# Antibody Fv variants against ribosomal protein mS42

The target was small ribosomal subunit protein mS42 from Schizosaccharomyces pombe.

Target sequence: MSFQQRFARALDVGYKNFLSKDAVRNIFAYDNHLRGLVQKECKIHQTPYRVPSDLMVQSASDPARANLFNYSSQLVNHDFFFSGLISPERPSADADLGAINLKPGIDASFGSFGELKSQMVDVGNSVFGDGWLWLVYSPEKSLFSLLCTYNASNAFLWGTGFPKFRTNAIVPLLCVNLWQYAYLDDYGLNGKKMYITKWWDMINWTVVNNRFQATRIESL

Starting Fv, with heavy (HC) and light (LC) chains each numbered sequentially: VH: QIQLVQSGSELKKPGASVKVSCKASGYTFTNQYMHWVRQAPGQGLEWIGWINANTGNPTYAEDFKGRFVFSLDTSVSTAYLQISSLKAEDTAVYFCARDRNSTYGAFDIWGQGTTVTVSS VL: DIQMTQSPSFLSASVGDRVTITCRASQSITSYLAWYQQKPGQPPKLLIYAASSLQSGVPDRFSGSGSGTDYTLTISSLQAEDVAVYYCQQSYRTPYTFGGGTKVEIK

The two are predicted to dock like this:
């Protein structure tokens, strides 16, 4: 199922109280453009075409393929962002289920969900330029924390050794797109704080919890 | 048909114990937090604490630690508040209430209340 | 602990009047604020959650506003059945705390 097919309802009606359908369509048009650029970079570098997450990993430590990394990483980030939202097709009573499981860890790390919201809005609004804000989990520290990444950078490969640091790696659970194209259409240049605030109400905490629980099973 | 039904009023002497029940119906009991709130005669609302209906792990407001004990029987979707060594100042209406993250932890369903009267 | 200061403690108004009740938190609670209505002999009833979101089944003459530390409940046209005590409550951090209440009467 294509990325656009997975989000067909959002492309049709947008995300009520968050993003208009026109804003969603513009982001997805840019996503399609990036997919074309990935194909072009694969040809240029004789890299077999694979899914963006594979291409992201393969190109991460290769300066000659920096464009391939940036384009594929942004595609992975887009997927993670939209997959974490409450679907307009299925308004989520189940989001409460995810939150109940996460609450002890969130309370221990931030004090409350309200304090987490406050920090995400403040930190996200303070980012100058384009990037992403992440909620991450450290299995080693047994704590949640916030992480900012700039441009197309991501929390999956957190700037250090890829796969070989998996036992010490942070695990991304949630992100918000802070590139201007994400909020300019509906919120304007001065509306980043309101965009992040409205985004908060759209978090699918069941998806966040599923991402968290998958990590715990692997770390046996 | 979501509802919380509490046990009936109690008249107790100082030093006795009381156990108030709160039976839930119409939703999955183990997926939510259950709160206890009290209201002394002519007074406002006071949060006692909560219990995680999935794990049974309670949290109490500081003034209620010790004599106030929360428990569950998940087989009958029921939460309990037990108060030991009752004092006259424990005279109040005791409510159970559920919260939801989608309502920012607001209490969307309340029990009808249980009046506990402590007098000599 | 977060203290919730609610005002006024009492108010009397005529049917059809616009009524406002205010609630101030001792620190920012980022819209983790609820409003409840309580009639005599009844449990509280949720009116507004997340500072401004109307609970299902509540008449739209009730509205909430505010951010940070300052929040307001508005009844746009007071009705006879709105005679009650109104409470604000923060769910930003434990212990959860309530305002002192506002008794609304019809004159």
């Amino acid at each position: 199922m294509s990325f656009q097919q997975r989000f067909a309802r959002a492309l049709d009606v947008g995300y009520k109280n968050f993003l208009s359908k026109d804003a969603v369509r513009n982001i997805f048009a840019y996503d399609n453009h990036l997919r074309g650029l990935v194909q072009k970079e694969c040809k240029i570098h004789q890299t077999p075409y694979r899914v963006p997450s594979d291409l992201m990993v393969q190109s991460a430590s290769d300066p000659a393929r920096a464009n391939l990394f940036n384009y594929s990483s942004q595609l992975v980030n887009h997927d993670f962002f939209f997959s974490g939202l409450i679907s307009p097709e299925r308004p989520s009573a189940d989001a409460d289920l995810g939150a109940i499981n996460l609450k002890p860890g969130i309370d221990a790390s931030f004090g409350s969900f309200g304090e987490l919201k406050s920090q995400m809005v403040d930190v996200g609004n303070s980012v100058f330029g384009d990037g992403w804000l992440w909620l991450v989990y450290s299995p080693e520290k047994s704590l949640f924390s916030l992480l900012c990444t700039y441009n197309a950078s991501n929390a999956f490969l957190w700037g250090t050794g890829f796969p070989k640091f998996r036992t010490n790696a942070i695990v991304p659970l949630l992100c918000v797109n802070l590139w201007q194209y994400a909020y300019l259409d509906d919120y304007g240049l001065n509306g980043k704080k309101m965009y992040i605030t409205k985004w908060w109400d759209m978090i699918n905490w069941t998806v966040v919890n599923n991402r968290f629980q998958a990590t715990r099973i692997e770390s046996l | 048909q979501i509802q919380l039904v509490q046990s009936g009023s109690e008249l107790k002497k100082p030093g006795a114990s009381v156990k108030v029940s709160c039976k839930a119906s119409g939703y999955t009991f183990t997926n939510q937090y259950m709160h206890w709130v009290r209201q002394a005669p002519g007074q406002g609302l006071e949060w006692i604490g909560w219990i995680n209906a999935n794990t049974g792990n309670p949290t109490y407001a500081e003034d209620f630690k010790g004599r106030f004990v929360f428990s569950l029987d998940t087989s009958v979707s029921t939460a309990y508040l037990q108060i030991s060594s009752l004092k006259a100042e424990d005279t109040a209406v005791y409510f159970c209430a559920r919260d939801r993250n989608s309502t920012y932890g607001a209490f969307d369903i309340w029990g009808q209340g249980t009046t506990v009267t402590v007098s000599s | 602990d977060i203290q919730m200061t609610q005002s006024p403690s009492f108010l009397s108004a005529s049917v059809g009047d616009r009524v406002t009740i205010t609630c101030r938190a001792s620190q920012s609670i980022t819209s983790y604020l609820a409003w409840y209505q309580q009639k005599p002999g009844q449990p509280p009833k949720l009116l507004i959650y997340a500072a401004s979101s109307l609970q299902s089944g509540v008449p739209d003459r009730f509205s909430g506003s505010g951010s940070g530390t300052d929040y307001t409940l508005t009844i746009s046209s007071l009705q006879a059945e709105d005679v009650a005590v109104y409470y604000c409550q923060q769910s930003y951090r434990t212990p959860y705390t309530f305002g002192g209440g506002t008794k609304v009467e019809i004159k």

All structures and outcomes described here were predicted by a model, and none was measured experimentally.

(1) The first variant carried LC Thr30His. The threonine made a backbone hydrogen bond with target Lys117 and rested against Ser118. Predicted affinity decreased sharply, so the starting design remained the parent sequence. The model could not place the variant reliably, perhaps because an imidazole ring was too bulky so close to the target helix.

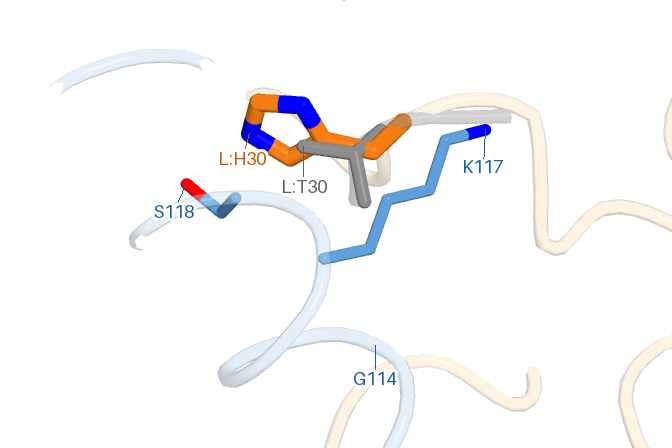
LC Thr30His beside target Gly114, Lys117 and Ser118, with the old side chain in gray, the new one in orange and target residues in blue. The close-ups each come from a single predicted structure, whose polar contacts are dashed; some don't hold up in repeat predictions, and the text doesn't count them.

(2) HC Gln32Ile/Tyr104Asn replaced a glutamine that grazed target Ile100 and a tyrosine that hydrogen-bonded to target Lys117 and Asp201. The variant was predicted to bind far worse and was dropped. No dependable binding geometry emerged. Asparagine was probably too short to reach the tyrosine's partners, although neither swap was tested alone.

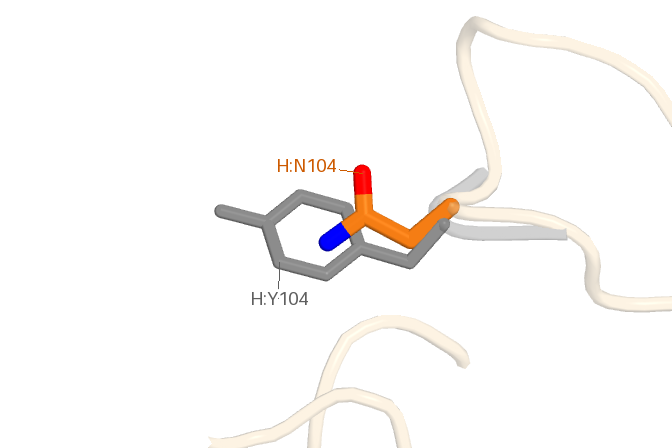
HC Tyr104Asn, with the parent overlaid on the new pose and no target residue near enough to draw.

(3) HC Gln32Met/Arg100Phe changed the same glutamine and an arginine that formed a salt bridge with target Asp96. Predicted affinity increased, and this variant became the parent sequence. Both new side chains only brushed the target. Nearby, HC Ser102 gained contact with target Ile100, and HC Thr103 with target Phe113 and Trp205, while HC Asn101 and Tyr104 lost their packing against target Ala99 and Asp201, respectively. The loop may have settled onto hydrophobic surface, outweighing the lost salt bridge, but neither swap could be credited individually.

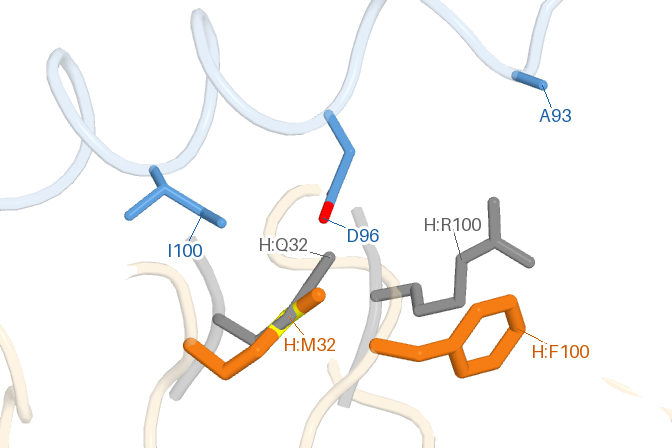
HC Gln32Met/Arg100Phe with target Ala93, Asp96 and Ile100.

(4) LC Tyr32Val exchanged a tyrosine that lay across target Phe113, Gly114 and Lys117 and hydrogen-bonded to Trp200. The result was a large predicted loss, and the tyrosine stayed. The modelled complex was uncertain, plausibly because valine offered neither a broad ring to cover the helix nor a hydroxyl for the hydrogen bond.

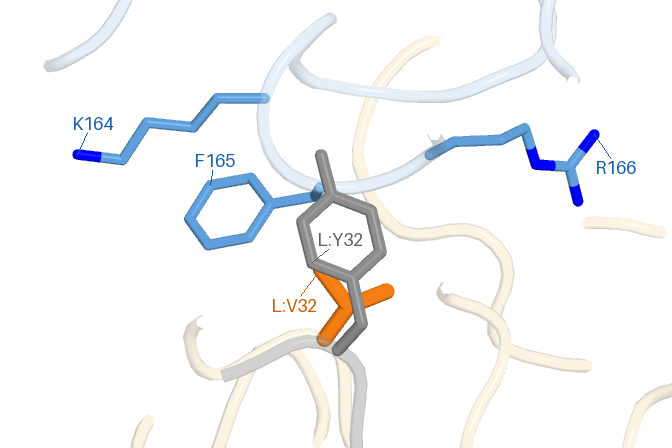
LC Tyr32Val with target Lys164, Phe165 and Arg166, the parent overlaid on the new pose.

(5) HC Thr103Gly altered the loop residue that sat against target Phe113 and Trp205. By the model, this variant was much less likely to bind, and it was set aside. It had no well-defined pose. Glycine presumably left the aromatic patch uncovered and made the loop more flexible.

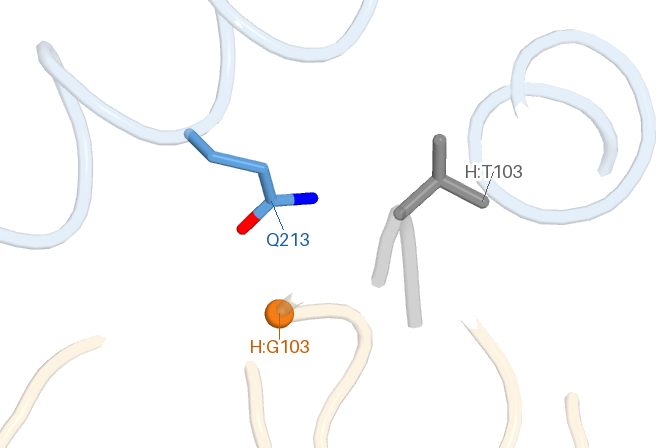
HC Thr103Gly with target Gln213, the parent overlaid on the new pose.

(6) HC Met32Gln/LC Tyr92Trp restored the original glutamine where methionine skimmed target Ile100, and enlarged an LC aromatic residue. That tyrosine made a backbone hydrogen bond with target Ser112, covered Gly114, Glu115 and Ser118, and hydrogen-bonded to Ser118. Predicted affinity decreased steeply, and neither swap was kept. No reliable interface was obtained. Tryptophan may have fitted poorly and lacked the tyrosine's hydroxyl, but losing the methionine could also have contributed.

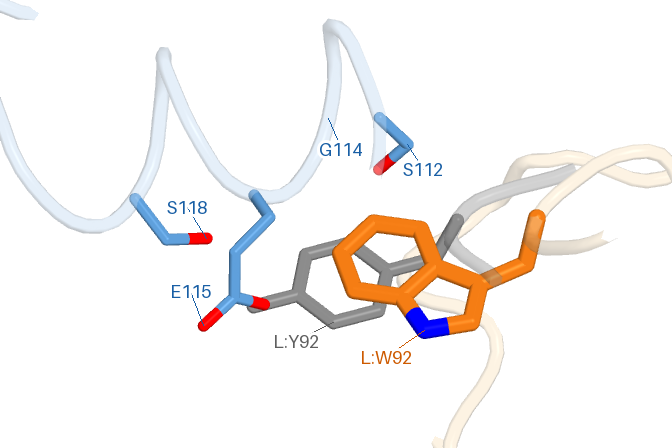
LC Tyr92Trp with target Ser112, Gly114, Glu115 and Ser118.

(7) HC Thr103Asn again replaced the threonine touching target Phe113 and Trp205. This variant was predicted to bind better and became the parent sequence. Asparagine kept only the Phe113 contact, so the contacts did not explain the gain. Together with the glycine result, it suggested that this position benefited from a small polar side chain.

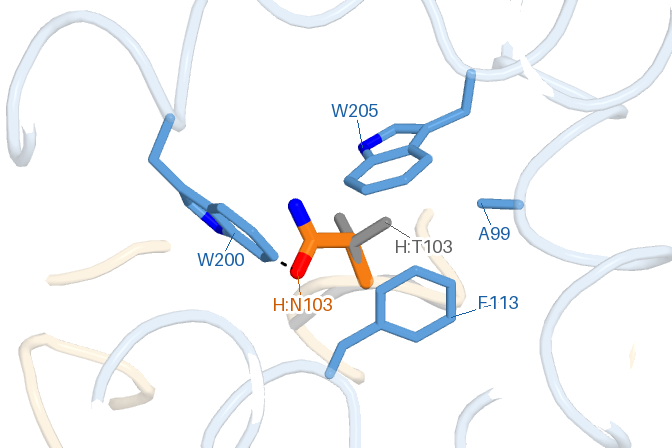
HC Thr103Asn with target Ala99, Phe113, Trp200 and Trp205.

(8) The next variant combined HC Ser102Val with LC Tyr92Leu/Tyr96Asp. The serine lay against target Ala99 and Ile100, LC Tyr92 engaged the target stretch from Ser112 to Ser118, and LC Tyr96 just reached target Lys103. A large predicted loss followed, leaving the parent sequence unchanged. Valine preserved the serine's contacts, but leucine lost target Glu115 and the Ser118 hydrogen bond, and aspartate found no stable partner on the target. LC Thr30 also lost its packing, although HC Phe100 gained contact with target Asp94 and Ala95. The LC swaps seemed the likelier cause, through a loosened hold on the helix or an unpaired charge.

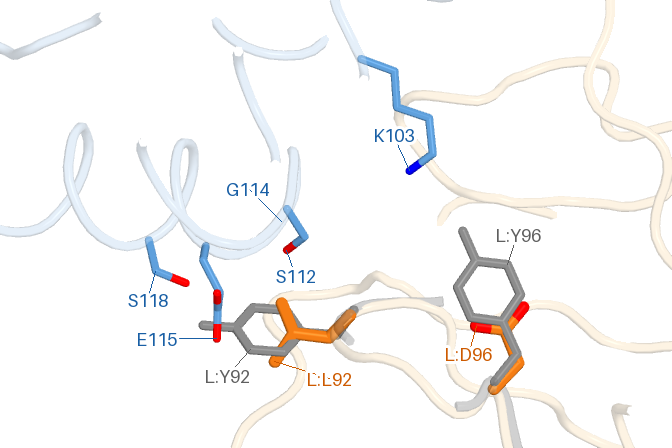
LC Tyr92Leu/Tyr96Asp with target Lys103, Ser112, Gly114, Glu115 and Ser118.

(9) HC Ser102Asn changed only the serine next to target Ala99 and Ile100. The variant was far less likely to bind, by the model, and was discarded. Its position on the target was unresolved. The space against this helix may have been too tight for the longer amide side chain.

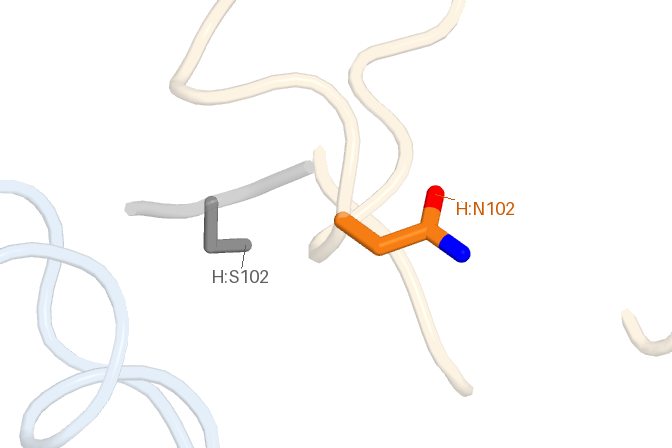
HC Ser102Asn, with the parent overlaid on the new pose and no target residue within drawing range.

(10) HC Tyr33Pro/Ser102Tyr was paired with LC Tyr92Thr. HC Tyr33 contacted target Ile100 and Lys103, HC Ser102 met target Ala99 and Ile100, and LC Tyr92 hydrogen-bonded to target Ser112 and Ser118. Predicted affinity decreased greatly, and the parent sequence was retained. The model gave no trustworthy complex. Loss of either aromatic ring, backbone strain from proline or crowding at HC position 102 could each have been responsible.

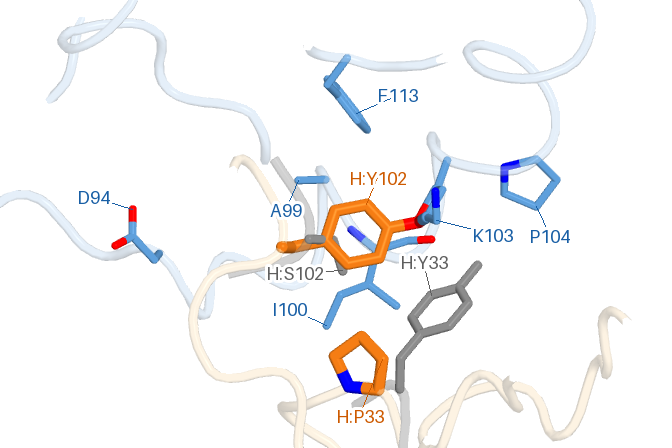
HC Tyr33Pro/Ser102Tyr with target Asp94, Ala99, Ile100, Lys103, Pro104 and Phe113.

(11) HC Ala53Ser/Ser102Thr came with LC Thr30Ser. The alanine had no consistent target contact, HC Ser102 touched target Ala99 and Ile100, and LC Thr30 touched target Lys117 and Ser118. The combination gave a predicted gain and became the parent sequence. HC Ser53 grazed target Ile100, and HC Thr102 packed against target Ala99 and Lys103. LC Ser30 kept the Lys117 contacts and added a hydrogen bond to Ser118. These conservative swaps probably refined the fit without crowding it, though their separate effects were unknown.

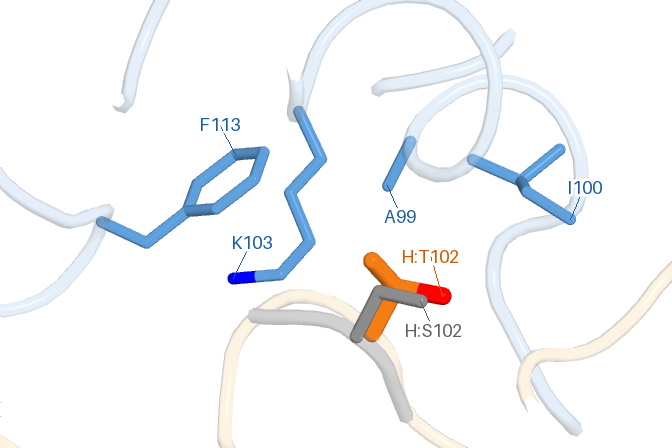
HC Ser102Thr with target Ala99, Ile100, Lys103 and Phe113.

(12) HC Tyr33Trp enlarged the ring resting on target Ile100 and Lys103. Predicted affinity was essentially unchanged, and the swap was not adopted. Tryptophan kept both contacts and reached target Pro104. HC Thr102 gained a hydrogen bond to target Asp96, while HC Asn103 traded packing on target Phe113 for a hydrogen bond to Trp200. The site apparently had room for a larger ring without rewarding it.

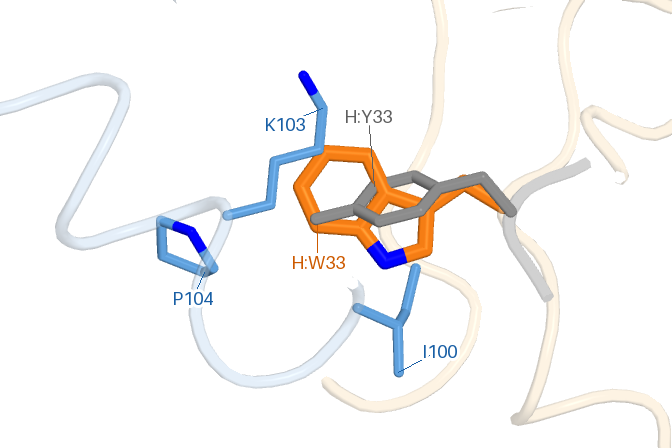
HC Tyr33Trp with target Ile100, Lys103 and Pro104.

(13) HC Tyr33Met put a flexible side chain in place of the same ring over target Ile100 and Lys103. The variant was predicted to bind about as well as the parent sequence, which was kept. Methionine held both contacts, HC Asn54 gained contacts with target Ile100 and Asn101, and HC Asn101 met target Asp96. Nonpolar reach therefore seemed to matter more here than aromaticity.

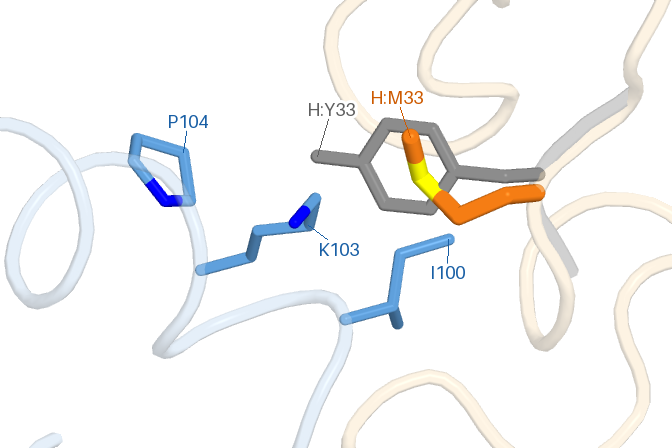
HC Tyr33Met with target Ile100, Lys103 and Pro104.

(14) HC Tyr33Val/LC Tyr32Leu replaced that HC tyrosine and the LC tyrosine that covered target Phe113, Gly114 and Lys117 and hydrogen-bonded to Trp200. The variant was predicted to bind much worse and was not carried forward. It could not be placed with confidence. The result resembled that of LC Tyr32Val, pointing to loss of the LC tyrosine, although valine may also have been too short at HC position 33.

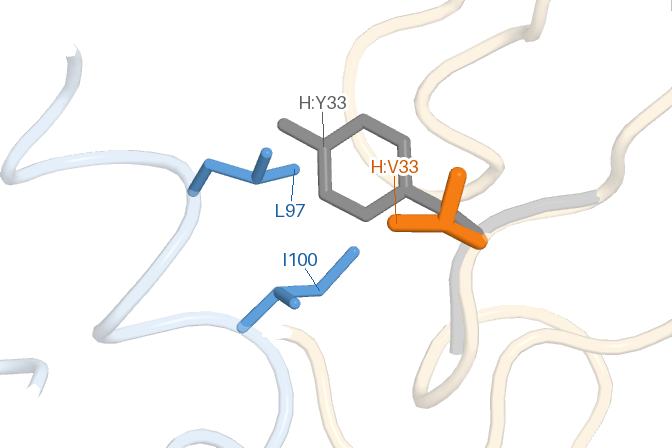
HC Tyr33Val with target Leu97 and Ile100, the parent overlaid on the new pose.

The best design was variant 11, which carried HC Gln32Met/Ala53Ser/Arg100Phe/Ser102Thr/Thr103Asn and LC Thr30Ser. It was predicted to bind far better than the starting Fv, with a confidently modelled interface.

Final sequence: VH: QIQLVQSGSELKKPGASVKVSCKASGYTFTNMYMHWVRQAPGQGLEWIGWINSNTGNPTYAEDFKGRFVFSLDTSVSTAYLQISSLKAEDTAVYFCARDFNTNYGAFDIWGQGTTVTVSS VL: DIQMTQSPSFLSASVGDRVTITCRASQSISSYLAWYQQKPGQPPKLLIYAASSLQSGVPDRFSGSGSGTDYTLTISSLQAEDVAVYYCQQSYRTPYTFGGGTKVEIK

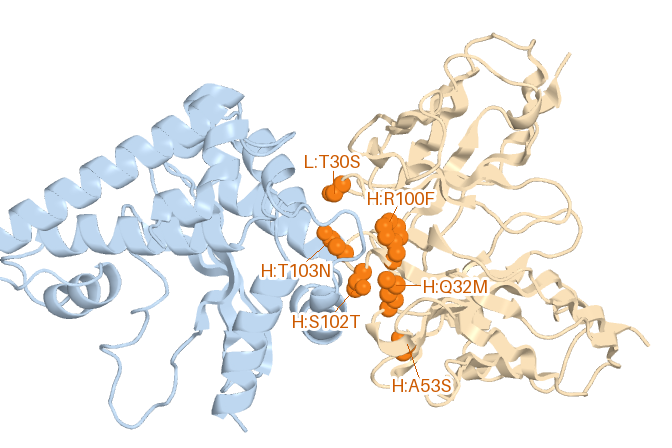
The final complex, with the target in pale blue, the binder in pale orange and side chains that differ from the start as orange spheres.

Overall, the predictions favored tyrosines where packing and hydrogen bonding coincided: LC Tyr32 at target Phe113, Gly114, Lys117 and Trp200, LC Tyr92 along target Ser112 to Ser118, and HC Tyr104 at target Lys117 and Asp201. Of these, only LC Tyr32 was tested alone. Small polar residues suited the close approaches, namely serine or threonine at LC 30 and HC 102, and asparagine at HC 103 against target Phe113 and Trp200. HC 33 accepted tyrosine, tryptophan or methionine over target Ile100 and Lys103. HC Met32 and Phe100 were favored as a pair despite the lost salt bridge, while the LC Arg93 salt bridge to target Glu115 persisted untested. The predictions argued against histidine at LC 30, asparagine at HC 102, glycine at HC 103, and short side chains in place of the hydrogen-bonding tyrosines.